Q: A phenylalanine sits amid charged residues on a strand of the target, bacterial ferrous iron transport protein A. How does this nanobody meet it?

Target: MKGWKRFQKILTKEPRLFFMEKRMKLTDLRQGEKAKVLSLFGGANFVCKVKNMGITEECFIEVLKNDGRGPLIIKQDGSKIVIGRMMASRIEVEKL

Starting nanobody: QVQLVESGGGLVQPGGSLRLSCAASRSVSSFLVTGWYRQAPGKERESVASHVLGQPARYADSVKGRFTISRDNAKNTVYLQMNSLKPEDTAVYYCTTVEDSAMRYSWGQGTQVTVSS

This is the structural model for those sequences.
Amino acid sequence: MKGWKRFQKILTKEPRLFFMEKRMKLTDLRQGEKAKVLSLFGGANFVCKVKNMGITEECFIEVLKNDGRGPLIIKQDGSKIVIGRMMASRIEVEKL
Amino acid sequence: QVQLVESGGGLVQPGGSLRLSCAASRSVSSFLVTGWYRQAPGKERESVASHVLGQPARYADSVKGRFTISRDNAKNTVYLQMNSLKPEDTAVYYCTTVEDSAMRYSWGQGTQVTVSS
């Protein structure tokens, strides 16, 4: 419990140190935003599945659809990829 | 389909300079991202320089201050100026691009750079 309150105190005391490094989850991108894939967070089965869809570290993507509830649609290497929200939440990106 | 042709590699002594060129089959002004990757024997491919249109160029820590990426719209060419070369820079260097409209990734066949006395 103490760590949570200390963490919140740090955020309010030095807000500019909290400013964005552009790293976020794929689910945080809005329609039309472009990003580079940084990391895939999961076990070997998850990583293999995501890579089989064409999503790998260092690739670039554009979000075509994200209404906050259903699956995302992204563009990657000339193709459209439909990705479930749970899976997309495990993909770290850098917004361009 | 963007075609990229790298040139300018070769053998150079430590401390020397090389400029790599990447001739593109389409206007380099239409590329969202241009970049250079390298792969040394027995190592994974690594990004050494990248340029997202409208943003400052970025560099791997190992090459900062020594390498400079640039674009020449008139010649339809991307460059990598490499100064103060070290044996550790020995690798095959690949030019890469990402087209804005398709998010399509393209790269060339690479050019060998060897830094040895």

A: All structures and binding effects here are computed, not measured. Numbering runs sequentially along each chain, without an antibody scheme. The binder's Val33, Val98, Met103 and Tyr105 gather on that residue, Phe60, while CDR3 follows the target's Asp77–Gly78 loop. The starting design is our first template.

Q: Would you expect p.Tyr105Phe to loosen the binder's hold?

A: No, the predicted hold is about unchanged, so the template stays. This CDR3 ring still lies against target Phe60 without its hydroxyl. Its backbone hydrogen bond to target Asp77 goes, but binder Arg104 bonds to that residue's backbone and framework Tyr37 to target Glu58, perhaps compensating.

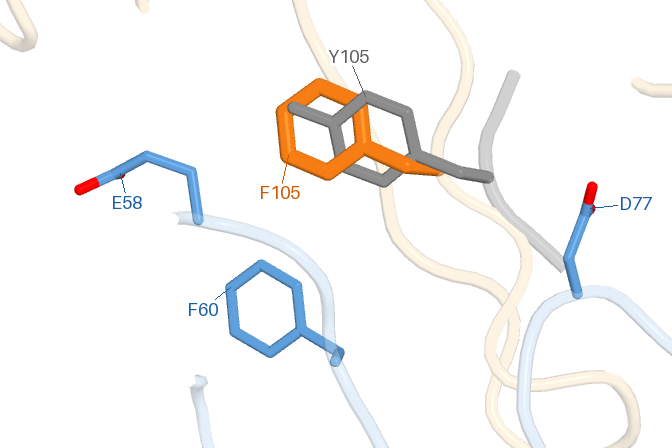
p.Tyr105Phe beside Glu58, Phe60 and Asp77, with the old side chain gray, the new orange and target residues blue. Here and below, any dashes link polar atoms that lie close in one sampled model; the description keeps to bonds found in a majority of the models.

Q: Does p.Ala102Thr improve binding?

A: Yes, predicted binding goes up, making this the template. CDR3's Thr102 keeps alanine's backbone bond to target Gly78, rests against it, and adds a backbone bond to Asp77 as binder Met103 loses one. Binder Leu32 and Arg104 also gain contacts. Branched threonine may favor an extended backbone suited to this loop.

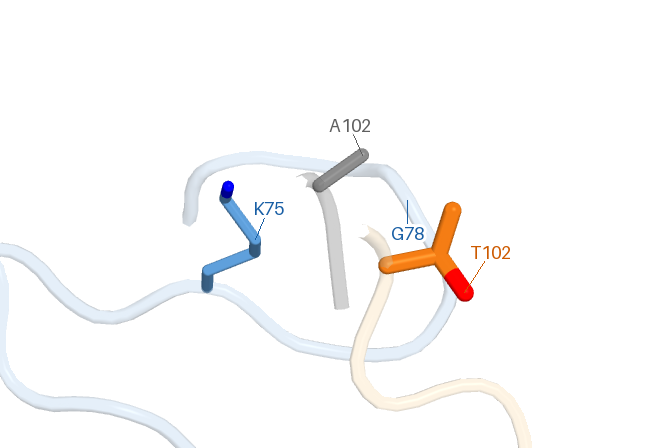
p.Ala102Thr near target Lys75 and Gly78.

Q: Does p.Tyr105Gln make the association less stable?

A: No, it is predicted to become more stable, and this becomes the template. Glutamine touches target Phe60 as tyrosine did, so a ring seems unnecessary. Thr102 loses its Asp77 bond and Gly78 packing, leaving the gain unexplained by contacts.

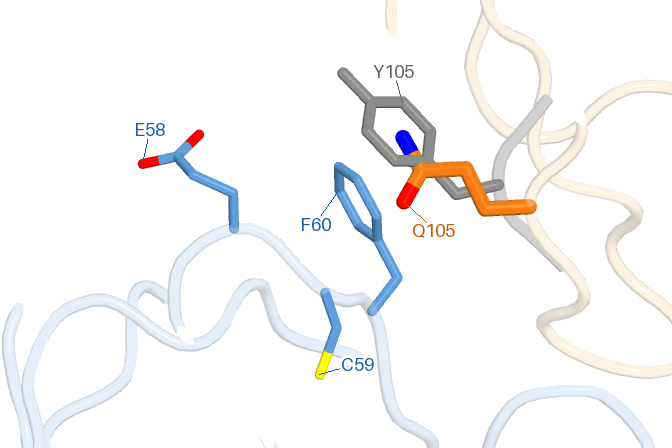
p.Tyr105Gln with target Glu58, Cys59 and Phe60.

Q: Would p.Arg104Ala loosen the hold?

A: Yes, the modelled hold loosens. In the template, CDR3's Arg104 forms a salt bridge with target Asp77. Alanine still touches it but has no charge, a loss that a new bond from binder Gln55 to target Lys22 apparently cannot offset.

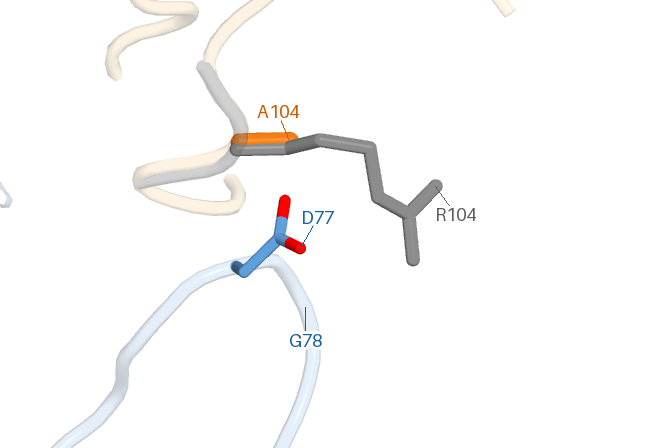
p.Arg104Ala beside target Asp77 and Gly78.

Q: Does p.Met103Val make it bind better?

A: No, predicted binding is far worse, with no reliable placement on the target. CDR3's Met103 nestles among target Lys34, Phe60, Ile61, Glu62 and Lys75. Short, branched valine probably cannot reach as far.

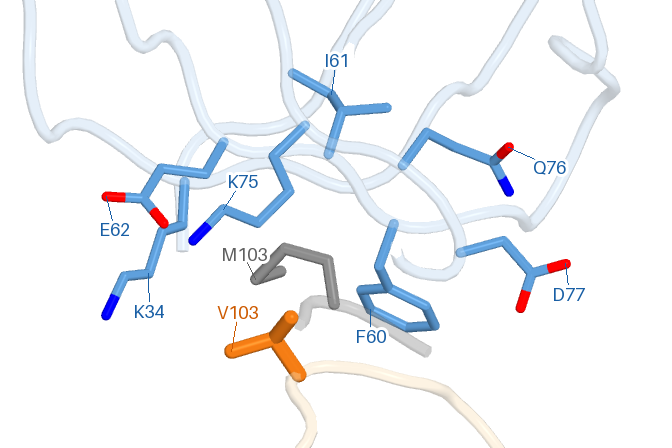
p.Met103Val overlaid on the template's pose, among target Lys34, Phe60, Ile61, Glu62 and Lys75.

Q: Does p.Met103Ile destabilize the association?

A: Yes, greatly, in the prediction, and the pose is again uncertain. Isoleucine is hydrophobic and about methionine's size, which suggests that this niche needs a flexible, unbranched shape too.

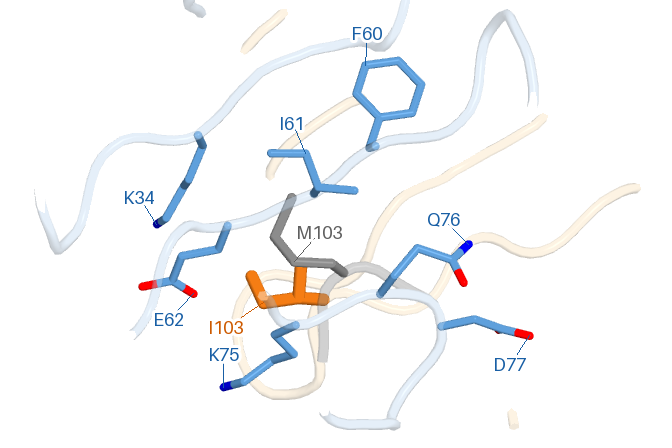
p.Met103Ile overlaid on the template's pose, near target Phe60, Ile61 and Lys75.

Q: Would you expect p.Asp100Ser to weaken the grip?

A: No, the predicted grip is similar, and the template stands. CDR3's Asp100 pairs with target Lys34, whereas serine only grazes Lys34 and Glu62. Binder Gln55 gains a bond to target Lys22. The salt bridge looks dispensable, perhaps because water competes for it.

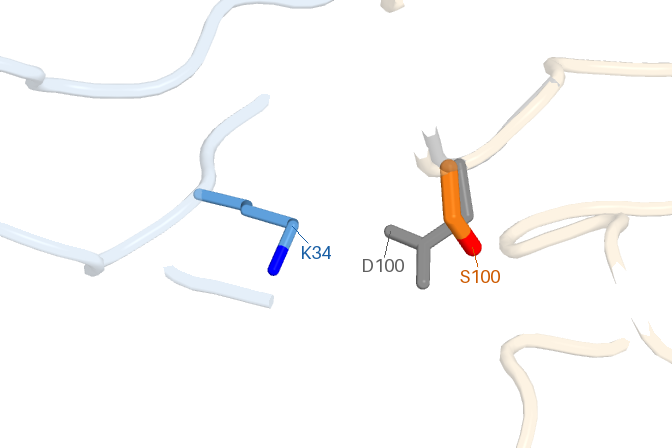
p.Asp100Ser beside target Lys34.

Q: Does p.Leu32Asp/p.Val33Ala help binding?

A: No, computed binding falls sharply, and no dependable pose emerges. In CDR1, Leu32 brushes target Lys34 and Leu96, while Val33 presses on Phe60. Either the added charge or the reduced hydrophobic cover could be responsible.

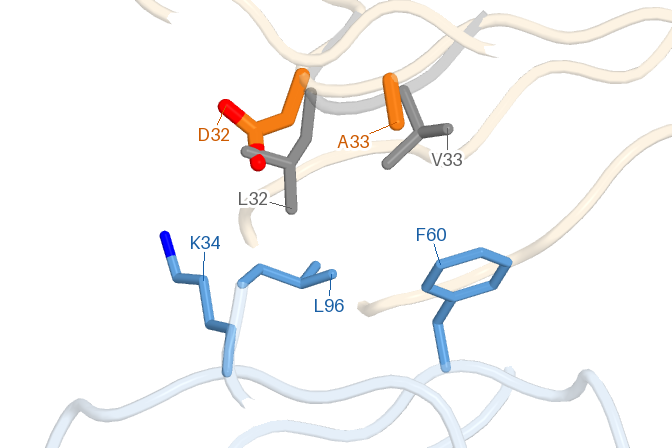
p.Leu32Asp/p.Val33Ala overlaid on the template's pose, with target Lys34, Phe60 and Leu96.

Q: Is the complex less stable with p.Met103Ala?

A: Yes, far less by prediction, and its arrangement is uncertain. A lone methyl group presumably leaves methionine's niche beside target Phe60 empty. Like valine and isoleucine, it lacks the reach.

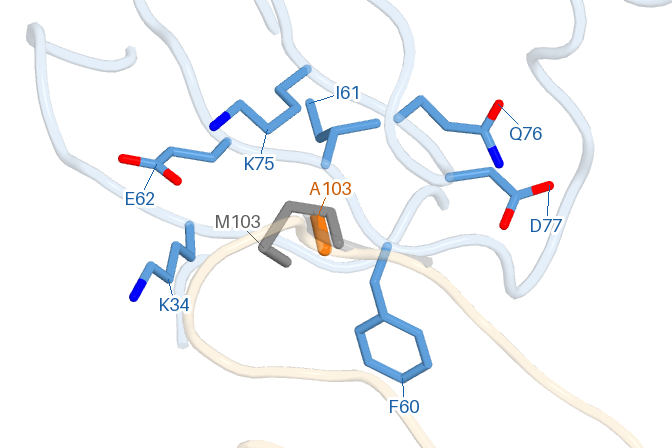
p.Met103Ala among target Lys34, Phe60, Ile61, Glu62 and Lys75.

Q: Would p.Asp100Asn/p.Thr102Asn loosen the hold?

A: No, the expected hold is much the same, so neither is kept. Asn100 replaces the salt bridge with hydrogen bonds to target Lys34, and Asn102 preserves the backbone bond to Gly78. Binder Leu32 settles against target Leu96, and Gln105's backbone bonds to Asp77. Neutral amides seem adequate, at least together.

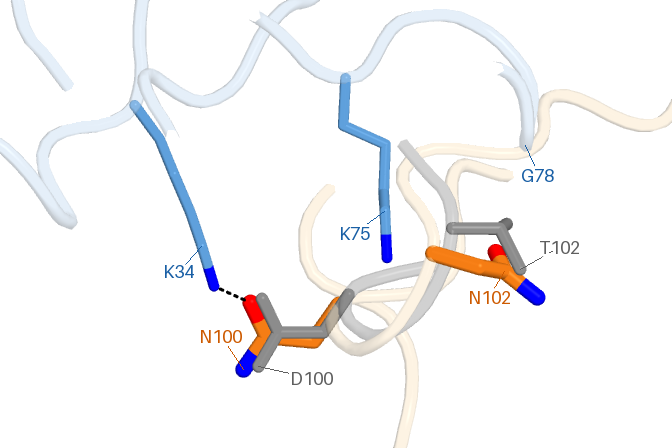
p.Asp100Asn/p.Thr102Asn with target Lys34, Lys75 and Gly78.

Q: Does p.Val33Asp/p.Arg104Thr strengthen binding?

A: No, predicted binding is far weaker, without a trustworthy pose. Aspartate puts a charge where valine covered target Phe60, and threonine cannot form arginine's salt bridge to Asp77. Both plausibly hurt, but their shares cannot be separated.

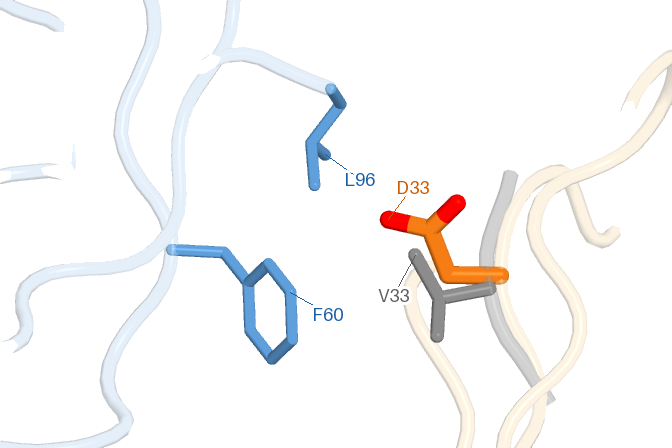
p.Val33Asp overlaid on the template's pose, with target Phe60 and Leu96.

Q: Does p.Ser101Arg make the association less stable?

A: No, modelled stability is about the same, and the template stays. This CDR3 position bonds to target Lys75 through its backbone with either residue. The side chain probably faces water, which suits arginine.

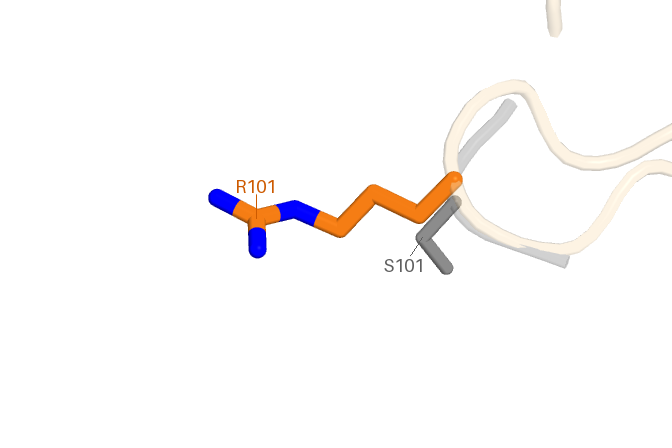
p.Ser101Arg, with no target residue close enough to draw.

Q: Would you expect p.Ser101Phe to loosen the hold?

A: Yes, it loosens in the prediction. The backbone bond to target Lys75 survives, but the ring finds no partner. Binder Arg104 loses its salt bridge to Asp77, although Gln105's backbone gains a bond there. An exposed hydrophobic group may unsettle the loop.

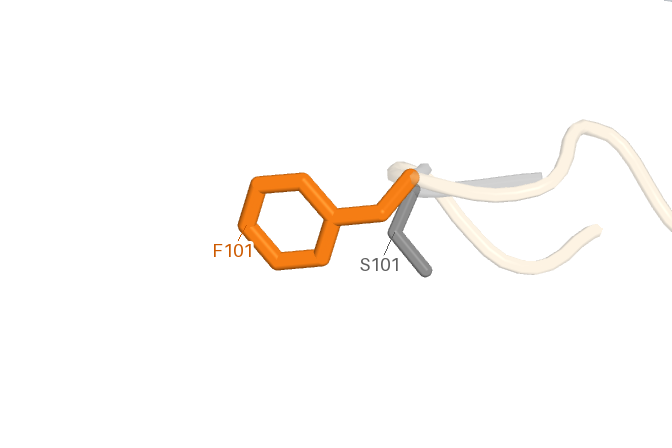
p.Ser101Phe, with no target residue within drawing range.

Q: Does p.Arg58His/p.Ser101Leu make it bind better?

A: No, it is predicted to bind worse. CDR2's Arg58 forms a salt bridge with target Glu94, despite the like charge of nearby Lys22; histidine makes no lasting contact. Leu101 keeps the backbone bond to Lys75 but is hydrophobic, like phenylalanine. Either substitution could explain the drop.

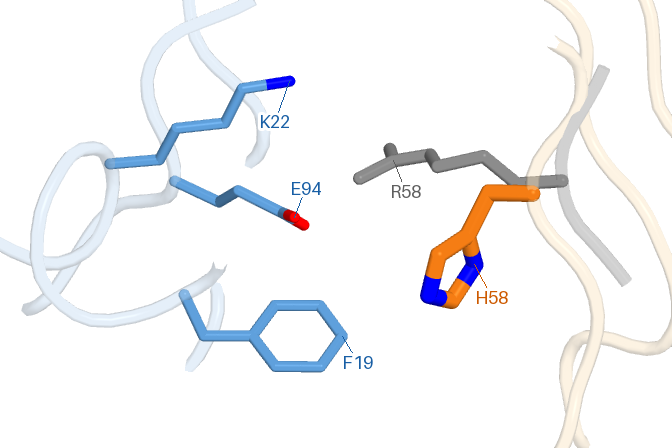
p.Arg58His near target Phe19, Lys22 and Glu94.

Q: Does p.Thr102Pro destabilize the complex?

A: Yes, predicted stability drops steeply, leaving no convincing pose. Alanine, threonine and asparagine all bond to target Gly78 through the backbone. Proline lacks an amide hydrogen and restricts the chain, probably disrupting that pairing.

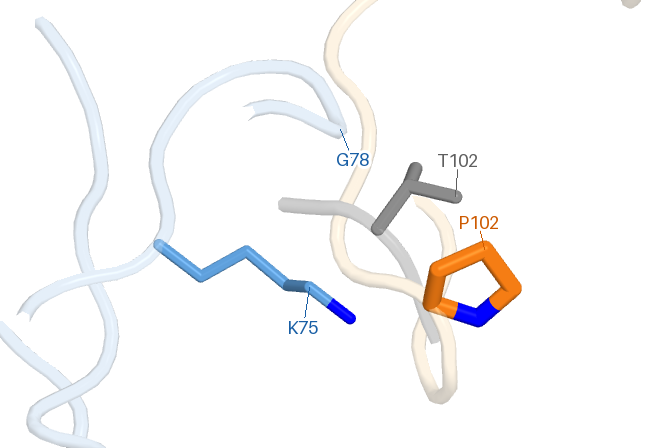
p.Thr102Pro near target Lys75 and Gly78.

Q: Would p.Asp100Trp weaken the grip?

A: Yes, the computed grip is far weaker, and the binder has no clear placement. Serine and asparagine manage without the salt bridge to target Lys34, so tryptophan's bulk is the likelier cause.

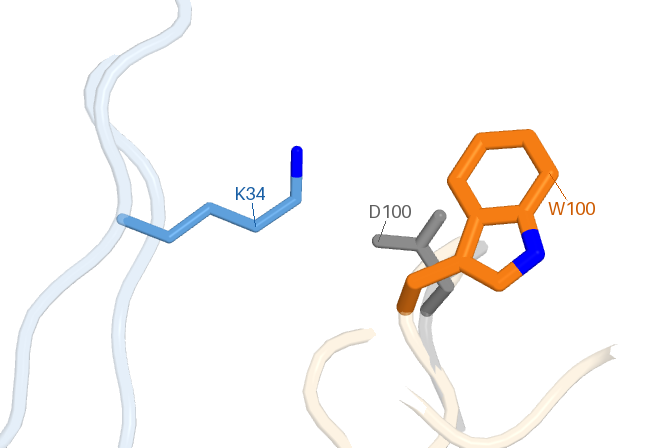
p.Asp100Trp beside target Lys34.

Q: Does p.Thr34Val/p.Gln105Lys improve binding?

A: Yes, predicted binding rises, and both join the template. Lys105 keeps glutamine's contact with target Phe60 and adds a hydrogen bond to Glu58's backbone, as suits a hydrocarbon chain with an amino tip. Thr102 regains its Asp77 bond and Gly78 packing. Binder position 34, in CDR1, has no persistent target contact before or after, but could act indirectly, so neither substitution earns sole credit.

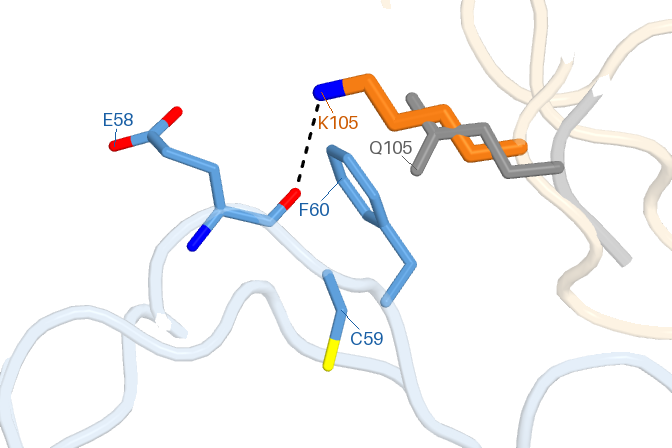
p.Gln105Lys with target Glu58, Cys59 and Phe60.

Q: Which design is best overall?

A: That one, carrying p.Thr34Val/p.Ala102Thr/p.Tyr105Lys. It is predicted to bind far better than the start, with moderate confidence in the modelled interface.

Final nanobody: QVQLVESGGGLVQPGGSLRLSCAASRSVSSFLVVGWYRQAPGKERESVASHVLGQPARYADSVKGRFTISRDNAKNTVYLQMNSLKPEDTAVYYCTTVEDSTMRKSWGQGTQVTVSS

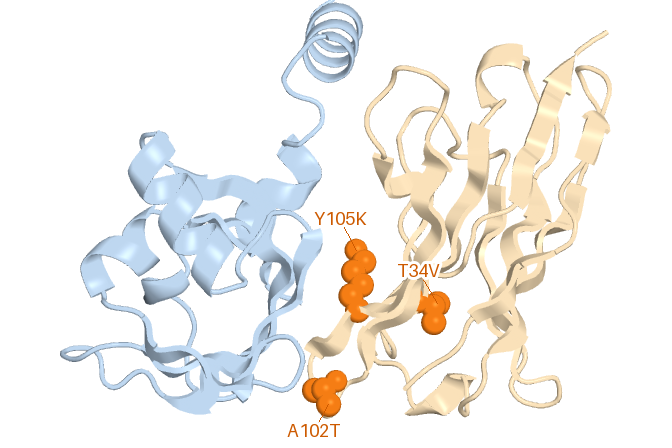
The final complex, target pale blue and binder pale orange, with side chains that differ from the start as orange spheres.

Q: What does this target want from a binder?

A: The predictions favor hydrophobic cover around target Phe60, from binder Met103 with Val33 and Val98 alongside, and a long polar side chain such as lysine at 105. They favor Thr102 pairing its backbone with the target's Asp77–Gly78 loop, and Arg104 meeting Asp77's charge. Arg58, opposite target Glu94, looks worth keeping, though it is only changed in a pair.

Binder position 100 tolerates small polar residues, and 101 takes serine or arginine. The predictions argue against shortening or branching 103, proline at 102, bulk at 100 and hydrophobic groups at 101, and, from paired substitutions only, against acidic residues at 32 or 33.